How does an antibody grip a largely helical surface where acidic side chains lie close to lysines and greasy groups? Charges and hydrogen-bonding groups give up water when they are buried, so each needs a suitable partner, while nonpolar groups need a close fit. The target here is an Rrf2 family transcriptional regulator from Calditrichota, and the binder is an antibody Fv.

Target sequence: MQLSMLGEYSLRAMLFLANEKDGTIVRISDIADEWDIPEKFLRKIIPMLNNAGLIQTIRGKNGGVRLAKNAEMITPLHILEAVEGEYVLHRCFIDNKLCQRSSWCAMHIFWRETQQKFKELLSSKTLLQLVEEIRESKRHLKQSARTISEMSVED

Starting binder: VH: QVQLQQPGAELVRPGASVKLSCKASGYSGRLGQVNWFKQRPDQGLEWIGRIGSQFEFTHYNQKFKDKAILTVDRSSSTAYMQLSSLTSEDSAVYYCTRRYTGDDSGEPLLYWGQGTSVTVSS VL: DVVMTQTPLSLPVSLGDQASISCRSSQTVLDDDGNNNLHWYLQKPGQSPKLLIYKVSNRASGVPDRFSGSGSGTDFTLKISRVEAEDLGVYFCSQFNGGQYTFGGGTKLEIK

Co-folded model of the target and the binder:
């Protein structure tokens, strides 16, 4: 199973916005630069995120985008469903006509439970928690690098 | 319009370390992704690596992974490159650059600092 | 690793002449849209490089129309239709692939 480019780039864009001070308006080109997102692809994503209520677009020469909700209230599942639609792991969940035994079939029950657990995992962390975990990881790396640098400058 | 300001020159001794700065101004004041290049008088440009300003994710040319450490300070819009264990082979002009990512850009390096000339001598 | 090879290394010309600089990559340099991610820079003496041409043939803002780029596959060319004194310096081709930049060795354009 692999994220689509829509999903991957949307997660990157939302991480950018979540790491900004609340209310910060950010140019689409700055998001594209920071996270290696093709700008024309990102401009296709922006309406999807806006329509889902995850970001606001602001027009004008000082315009751009910002979060529409607190990063604490946003999950990866919200972001992925905004750009890819609801995740369905098996054909039986697309159209019940494809599986005549859906009400009592053990495999249908198994896939339903599996799909629910998958969605629970994608909702298990908020965007704010992800930002905080990345920041904590980077602090540890900076401490290691500074220790090496201090050894290099000593006699 | 983005401007990248670098100090003009650094004179350092063999075996020492130096920390080069690159201050962004203009446009939005954001650093974005900053790339670093080495240019020796008799050679072309060598890419050292780059750093993203939000989370400091780095990507290094393998040749420089044990030579250079890239960092940023978002509050001052300044990127840094620390070079360690300096030898005469590290004497060069070092540039910081920022790419342009607009439509159809192909990620060219549009914004260049003036360069810092590092001279390693006894 | 992509290797960028420029020829000639030095190109003496008279003012008003046409100049042609070649750049060859060791492999294709296509981006996700199928465009060649190949760029040209001019470095004048004492200055940092300046972007001239991006994606083979697109002139950067402020670049005179006497500069043109062409090419495909692994072979690319920069042409200057009428060399002026301000065009003197070292020309570099570059590419971006796999998150890495690679530059050619440079071509020095100089007056005879």
């Amino acid at each position: 199973m692999q994220l689509s480019m829509l999903g991957e780039y949307s997660l990157r864009a939302m991480l950018f916005l979540a790491n900004e001070k609340d209310g910060t308006i950010v140019r689409i080109s700055d998001i594209a630069d920071e996270w290696d997102i093709p700008e024309k692809f990102l401009r296709k994503i922006i309406p999807m995120l806006n329509n889902a209520g995850l970001i606001q677009t602001i027009r004008g020469k000082n315009g751009g985008v910002r979060l529409a909700k607190n990063a604490e209230m946003i999950t990866p599942l919200h972001i992925l469903e905004a750009v890819e639609g609801e995740y369905v792991l098996h054909r039986c969940f697309i159209d019940n006509k494809l599986c005549q035994r859906s009400s009592w079939c053990a495999m249908h029950i198994f896939w339903r439970e599996t799909q629910q657990k998958f969605k629970e995992l994608l909702s298990s962390k908020t965007l704010l928690q992800l930002v905080e975990e990345i920041r904590e990881s980077k602090r540890h790396l900076k401490q290691s690098a500074r220790t090496i640098s201090e050894m290099s400058v000593e006699d | 319009q983005v401007q990248l300001q670098q100090p003009g020159a650094e004179l350092v001794r063999p075996g020492a370390s130096v920390k080069l700065s690159c201050k962004a101004s203009g446009y939005s004041g954001r650093l974005g992704q900053v790339n670093w290049f080495k240019q020796r008088p008799d050679q072309g440009l060598e890419w050292i690596g780059r750093i993203g300003s939000q989370f400091e994710f780095t990507h290094y040319n393998q040749k420089f992974k044990d030579k250079a450490i890239l960092t940023v300070d978002r509050s001052s819009s300044t990127a840094y490159m620390q070079l360690s264990s300096l030898t005469s082979e590290d004497s060069a002009v070092y540039y910081c650059t920022r790419r342009y990512t607009g439509d159809d850009s192909g990620e060219p390096l549009l914004y260049w600092g003036q360069g810092t000339s590092v001279t390693v001598s006894s | 690793d992509v290797v960028m090879t420029q020829t000639p290394l030095s190109l003496p010309v008279s003012l008003g002449d046409q100049a042609s600089i070649s750049c060859r990559s060791s492999q294709t340099v296509l981006d996700d849209d199928g465009n060649n991610n190949l760029h040209w820079y001019l470095q004048k003496p004492g200055q940092s490089p300046k972007l001239l041409i991006y994606k083979v043939s697109n002139r950067a803002s402020g670049v005179p129309d006497r500069f043109s780029g062409s090419g495909s596959g692994t072979d690319f060319t920069l042409k200057i239709s009428r060399v002026e004194a301000e065009d003197l310096g070292v020309y570099f081709c570059s590419q971006f692939n796999g998150g890495q930049y690679t530059f050619g060795g440079g071509t020095k354009l100089e007056i005879k």

Every structure and every change in binding described here is computed, and none is measured. Numbering runs sequentially along each chain rather than following an antibody scheme. Binder residues carry VH or VL, and unprefixed residues belong to the target. Each candidate is built on and compared with the incumbent, the best design so far.

What is the predicted verdict on VH Tyr27 to Thr with VH Phe55 to Tyr: help, hindrance or neither? A hindrance. In CDR-H1, VH Tyr27 rests against Arg27 and hydrogen-bonds to Ser29, and the smaller threonine keeps neither contact. In CDR-H2, the new tyrosine stays against Asn19, Trp35 and Ile134, gaining Leu15 but losing Val131. Either substitution could be responsible.

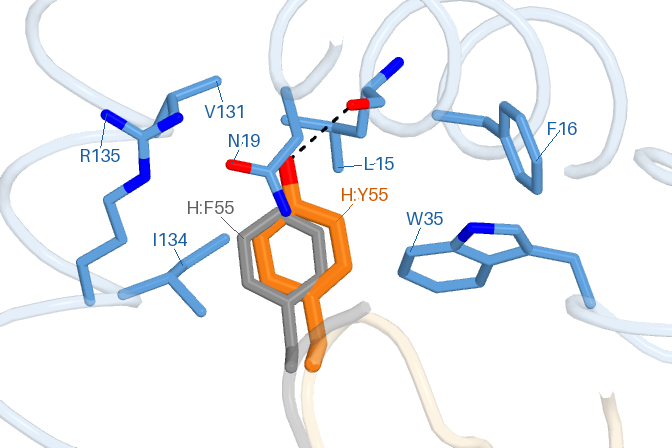
VH Phe55 to Tyr is shown near Leu15, Asn19, Trp35 and Ile134, with the old side chain gray, the new one orange and target residues blue. Throughout, dashed lines are the polar contacts of just the one model drawn; the text counts only contacts that most of the models share.

Could VH Arg30 to Tyr with VH Gln33 to Asn boost predicted affinity? No, it likely falls sharply. In the incumbent, VH Arg30 forms salt bridges with Glu20 and Asp30, while VH Gln33 hydrogen-bonds to Asp36 and the Glu34 backbone. Asparagine may be too short to do likewise, but the candidate has no reliable pose in which to check.

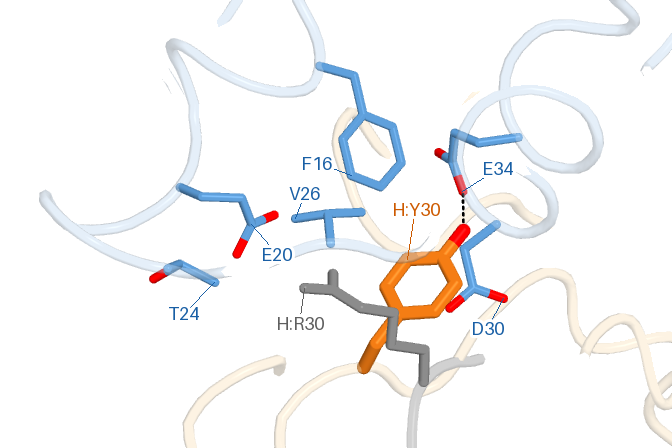
VH Arg30 to Tyr is shown with Phe16, Glu20, Asp30 and Glu34.

Were the binder to carry VH Phe55 to Tyr, VH Arg98 to His and VH Arg99 to Tyr, how would it fare? Likely far worse than the incumbent. Both CDR-H3 arginines pair with Asp33, and VH Arg99 also reaches Asp36. Replacing them with largely neutral rings plausibly leaves those acids without partners, though the model settles on no convincing complex.

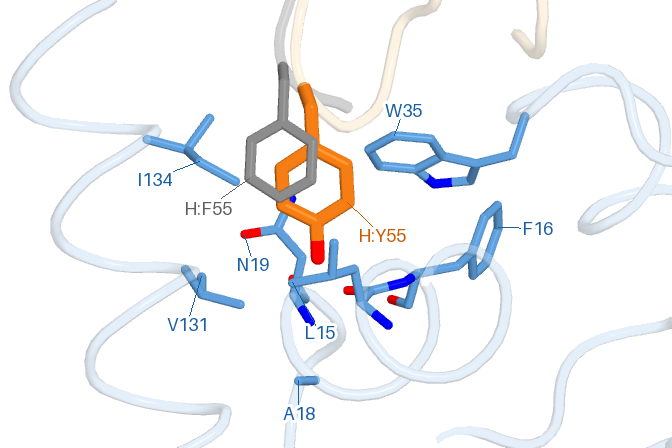
VH Phe55 to Tyr is laid onto the earlier pose, near Leu15, Asn19, Trp35 and Ile134.

How does VH Gln54 to Asn with VH Glu107 to Phe alter modelled recognition? It improves, and this candidate becomes the incumbent. The shorter amide in CDR-H2 still lies against Phe16, Asn19 and Glu34 and hydrogen-bonds to Glu20, trading bonds to Trp35 and the Phe16 backbone for bonds to Asn19. In CDR-H3, a glutamate with no stable contact becomes a ring lying against Asp36 and Ile37, and VH Arg50 gains a salt bridge to Asp36. Adding packing while removing negative charge near an acid may help, but neither substitution is tested alone.

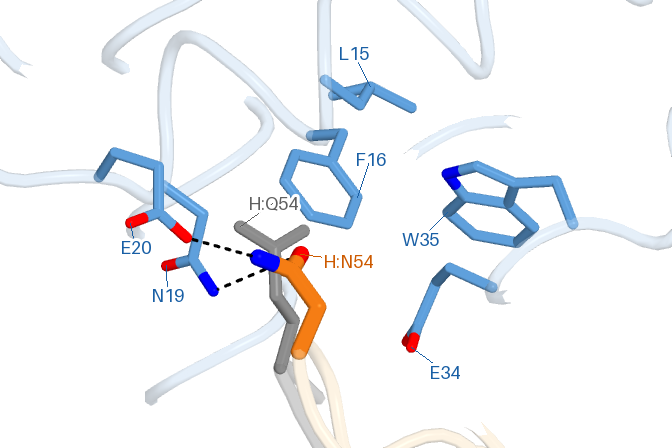
VH Gln54 to Asn is shown with Phe16, Asn19, Glu20, Glu34 and Trp35.

Is VH Phe57 to Tyr with VL Phe96 to Asp predicted to be affinity-enhancing, affinity-reducing or affinity-neutral? Affinity-reducing, by the prediction. The CDR-H2 ring keeps Trp35 but loses Ile134. In CDR-L3, aspartate gives up the phenylalanine's packing on Asp36, which may repel it, and the salt bridge from VH Arg50 disappears too.

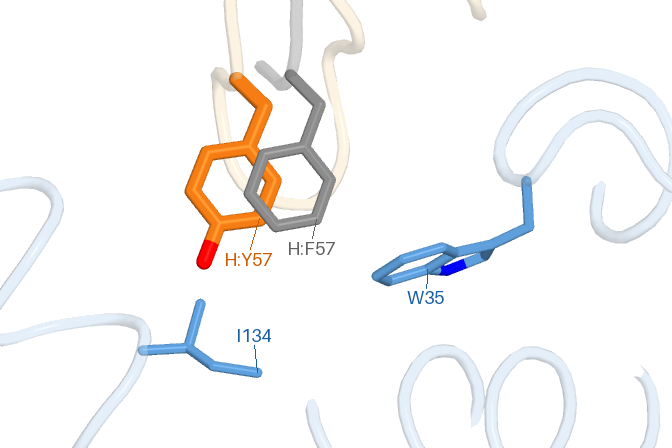
VH Phe57 to Tyr is shown with Trp35 and Ile134.

Do VH Tyr27 to Asn, VH Gln33 to Tyr and VH Arg99 to His help, hinder or do neither? They are predicted to hinder greatly, and no dependable pose emerges. The original side chains supply a hydrogen bond to Arg27 and a polar network around Asp33 and Asp36. A bulky tyrosine might crowd that network, and histidine lacks arginine's reach and steady charge.

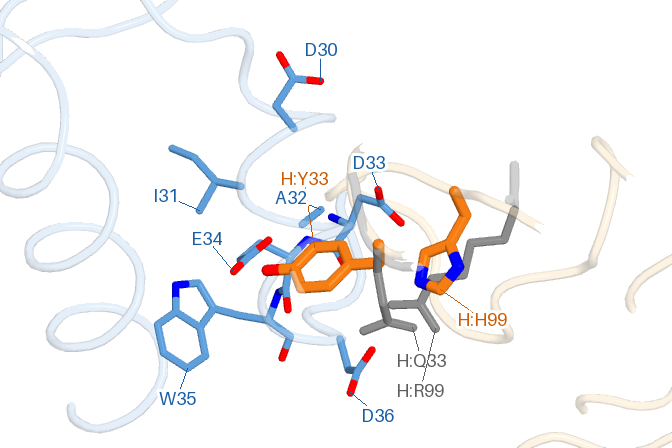
VH Gln33 to Tyr and VH Arg99 to His are laid onto the earlier pose, near Asp33, Glu34 and Asp36.

Could VH Phe107 to Trp with VL Asp32 to Glu raise predicted affinity? No, it likely stays level, so the incumbent stands. Tryptophan extends the packing on Asp36 and Ile37 to Ala32 and Pro38. In CDR-L1, however, glutamate loses the aspartate's hydrogen bond to Tyr9 and only grazes Met5, and VH Arg50 lets go of Asp36. Gains and losses may cancel.

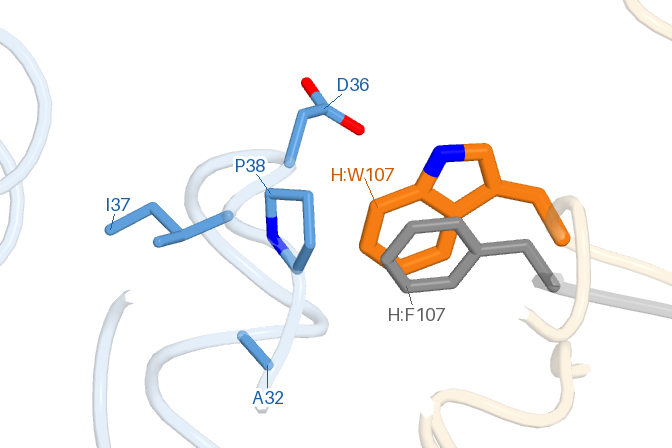
VH Phe107 to Trp is shown with Ala32, Asp36, Ile37 and Pro38.

With VH Arg50 to Tyr and VH Asn54 to Thr, how would the binder compare? Likely on par with the incumbent, which is retained. Tyrosine merely brushes Asp36, so that salt bridge seems dispensable in this combination. Threonine preserves the packing on Phe16, Asn19 and Glu34, and its side chain hydrogen-bonds to Glu34 instead of Asn19 and Glu20.

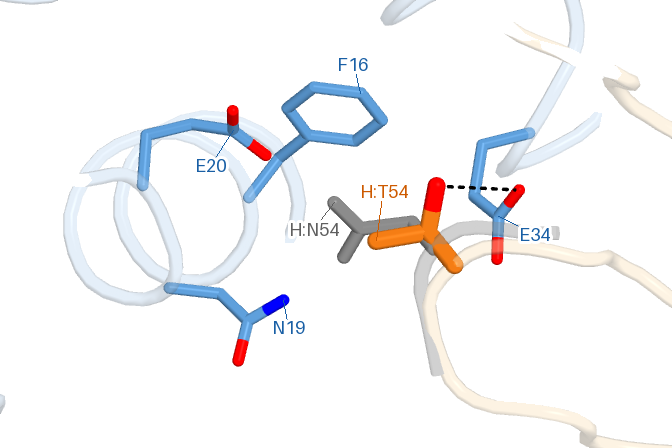
VH Asn54 to Thr is shown with Phe16, Asn19, Glu20 and Glu34.

What does VH Arg30 to Tyr with VH Arg98 to Asn do to predicted recognition? It improves, and both substitutions are carried forward. The salt bridges to Glu20, Asp30 and Asp33 from these positions vanish, and VH Asn98 makes no lasting contact. In exchange, VH Tyr30 spreads across Phe16, Asp30, Asp33 and Glu34 and hydrogen-bonds to Glu34. A fitted ring with a hydroxyl may be worth more than exposed ion pairs. This also casts suspicion on VH Gln33 to Asn in the earlier pairing, although the background differs.

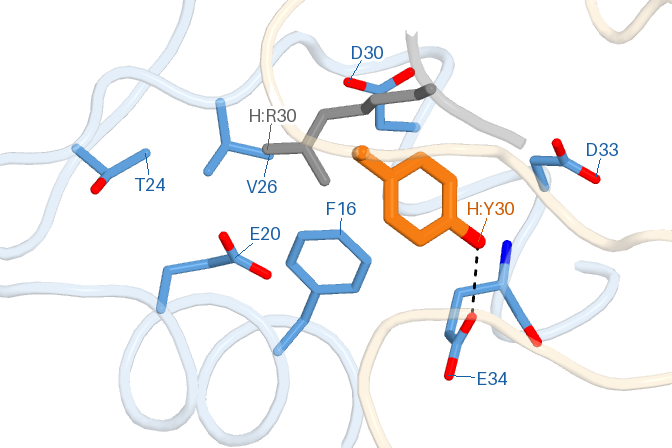
VH Arg30 to Tyr is shown with Phe16, Asp30, Asp33 and Glu34.

Does VH Arg50 to His with VH Arg99 to Tyr class as enhancing, reducing or neutral for predicted affinity? Strongly reducing, with no trustworthy pose predicted. The pair removes the remaining arginine partners of Asp33 and Asp36. Since an earlier candidate tolerates losing VH Arg50, the loss of VH Arg99 is the likelier cause.

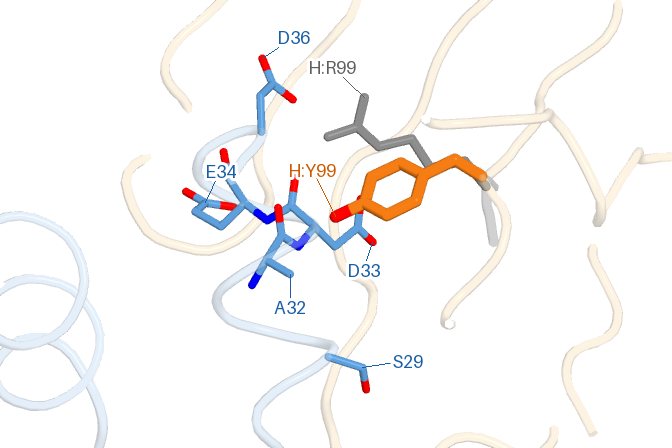
VH Arg99 to Tyr is laid onto the earlier pose, near Ala32, Asp33 and Asp36.

What is the verdict on VH Asp103 to Ser with VH Asp104 to His? A large predicted hindrance. In CDR-H3, VH Asp103 hardly meets Glu39, but VH Asp104 lies against Lys40 and hydrogen-bonds to its backbone. Serine makes no stable contact, and histidine only skims Ser29 and Glu39. The binder shifts and VH Phe107 leaves Ile37, suggesting that these aspartates help position the loop.

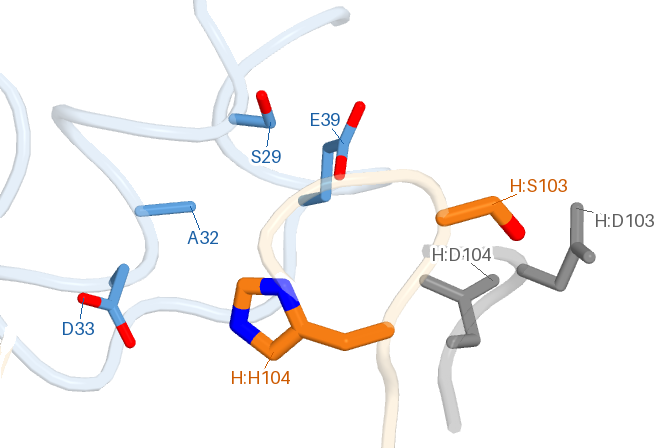
VH Asp104 to His and VH Asp103 to Ser are shown near Ser29, Asp33 and Glu39, with the old binder laid onto the new pose.

Could VH Gly29 to Ser, VH Gln33 to His and VL Gly99 to Asp strengthen predicted binding? Yes, they likely do, and all three enter the incumbent. Histidine gives up the glutamine's hydrogen bond to Asp36 but packs against Asp33 and bonds to the backbones of Asp33 and Glu34. VH Tyr30 also gains a hydrogen bond to Asp33. VH Ser29 scarcely reaches Glu20 and VL Asp99 has no stable contact, so histidine offers the most visible explanation, though replacing glycines could also stiffen the loops.

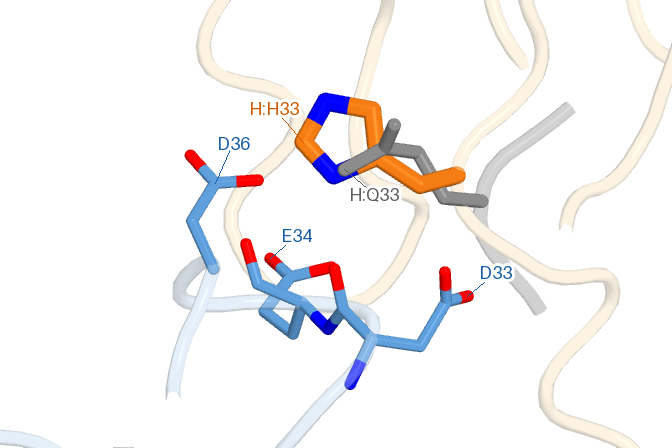
VH Gln33 to His is shown with Asp33, Glu34 and Asp36.

Were the binder to carry VH Phe107 to Asn, VL Phe96 to Met and VL Gly98 to Leu, how would it fare? Likely far worse than the incumbent, and its placement is uncertain. Both CDR-L3 residues originally make only glancing contact with Asp36, whereas VH Phe107 covers Asp36 and Ile37. Losing that ring may be costly, and leucine may also crowd the space a glycine leaves.

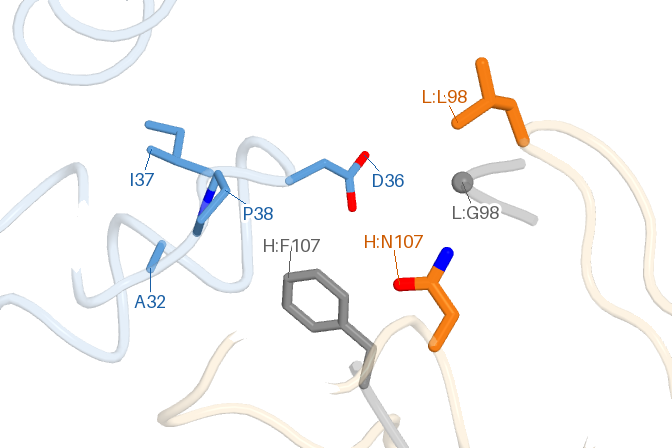
VH Phe107 to Asn and VL Gly98 to Leu are shown with Ala32, Asp36, Ile37 and Pro38.

How does VH Tyr30 to Trp with VH Phe107 to Asn change modelled recognition? It worsens greatly. Neither new side chain holds on to the target, so the tyrosine's contacts from Phe16 to Glu34 and the phenylalanine's with Asp36 and Ile37 all go. The pose moves, and Asp36 loses its salt bridges to VH Arg50 and VH Arg99. Tryptophan is larger and lacks the hydroxyl, but its effect cannot be separated from the asparagine's.

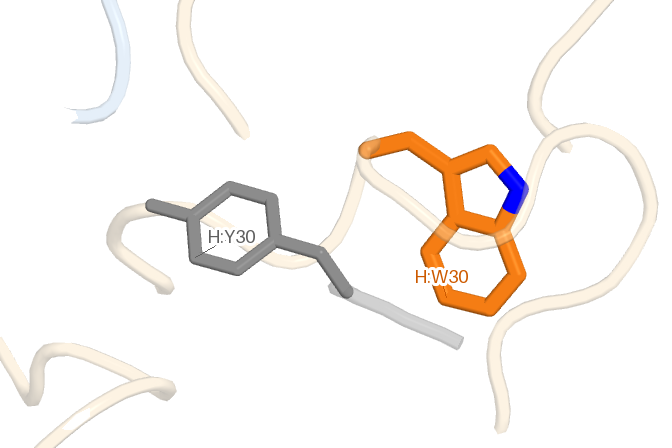
VH Tyr30 to Trp is shown with the old binder laid onto the new pose, and no target residue is close enough to be drawn.

Do VH Phe55 to Ser, VH Phe57 to Leu and VL Asp33 to Ser enhance, reduce or preserve predicted affinity? They are expected to reduce it. Both smaller VH side chains keep Trp35 but lose Ile134, and VH Ser55 also loses Leu15 and Asn19 while adding a hydrogen bond to Glu34. In CDR-L1, the salt bridge to Lys40 disappears. The new bond apparently cannot repay these losses.

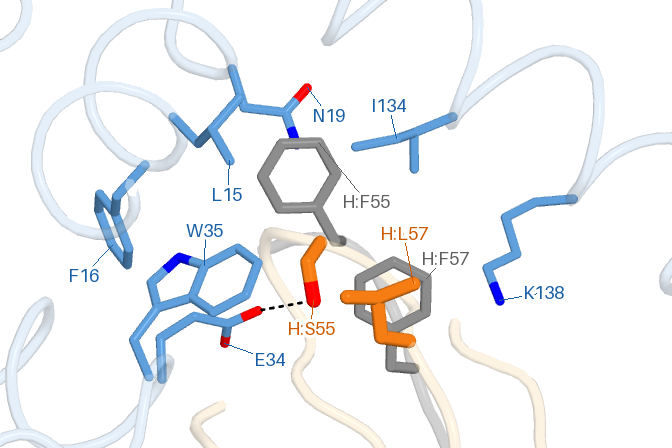
VH Phe55 to Ser and VH Phe57 to Leu are shown with Leu15, Asn19, Glu34, Trp35 and Ile134.

Is VH Phe55 to Glu with VH Phe107 to Leu a help, a hindrance or neither? A severe hindrance in the prediction, which yields no credible pose. Glutamate would put a charge where a ring meets Leu15, Trp35 and Ile134, close to the acidic Glu34. Leucine stays nonpolar but may cover Asp36 and Ile37 less well than a flat ring.

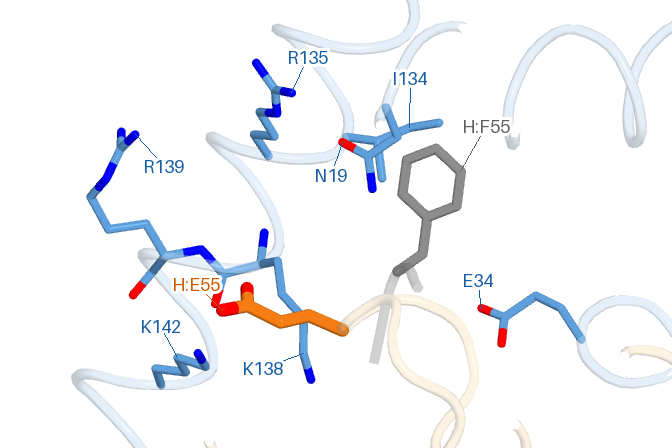
VH Phe55 to Glu is laid onto the earlier pose, near Asn19, Glu34, Ile134 and Lys138.

The best design overall carries VH Ser29, VH Tyr30, VH His33, VH Asn54, VH Asn98, VH Phe107 and VL Asp99. It is predicted to bind far better than the starting design, and its interface is modelled with confidence.

Final binder: VH: QVQLQQPGAELVRPGASVKLSCKASGYSSYLGHVNWFKQRPDQGLEWIGRIGSNFEFTHYNQKFKDKAILTVDRSSSTAYMQLSSLTSEDSAVYYCTNRYTGDDSGFPLLYWGQGTSVTVSS VL: DVVMTQTPLSLPVSLGDQASISCRSSQTVLDDDGNNNLHWYLQKPGQSPKLLIYKVSNRASGVPDRFSGSGSGTDFTLKISRVEAEDLGVYFCSQFNGDQYTFGGGTKLEIK

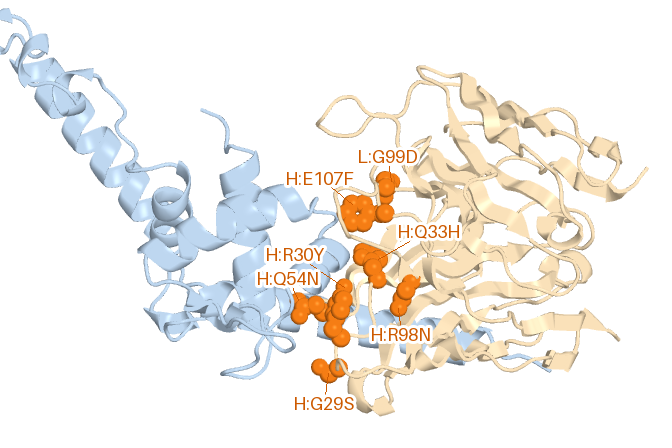
The whole final complex is shown with the target pale blue, the binder pale orange and the side chains that differ from the start as orange spheres.

The predictions favor a binder centred on the target's stretch from Asp33 to Ile37, although grouped substitutions make each preference an inference. They favor VH Tyr30 and VH His33 against Asp33 and Glu34, with VH Arg99 bridging Asp33 and Asp36. Position 107 of VH suits an aromatic ring over Asp36 and Ile37, and position 54 a compact polar side chain such as asparagine or threonine. VH Phe55 and VH Phe57 cover the nonpolar patch at Trp35 and Ile134. Around the rim, VH Asp104 and VL Asp33 meet Lys40, while the untested VH Glu56 and VH Arg74 pair with Lys142 and Glu20.

The predictions argue against replacing VH Arg99, putting smaller or more polar residues in place of the contacting phenylalanines, or removing the CDR-H3 aspartates together. They do not favor positive charge everywhere, since the arginines at VH positions 30 and 98 give way in a design with better predicted binding.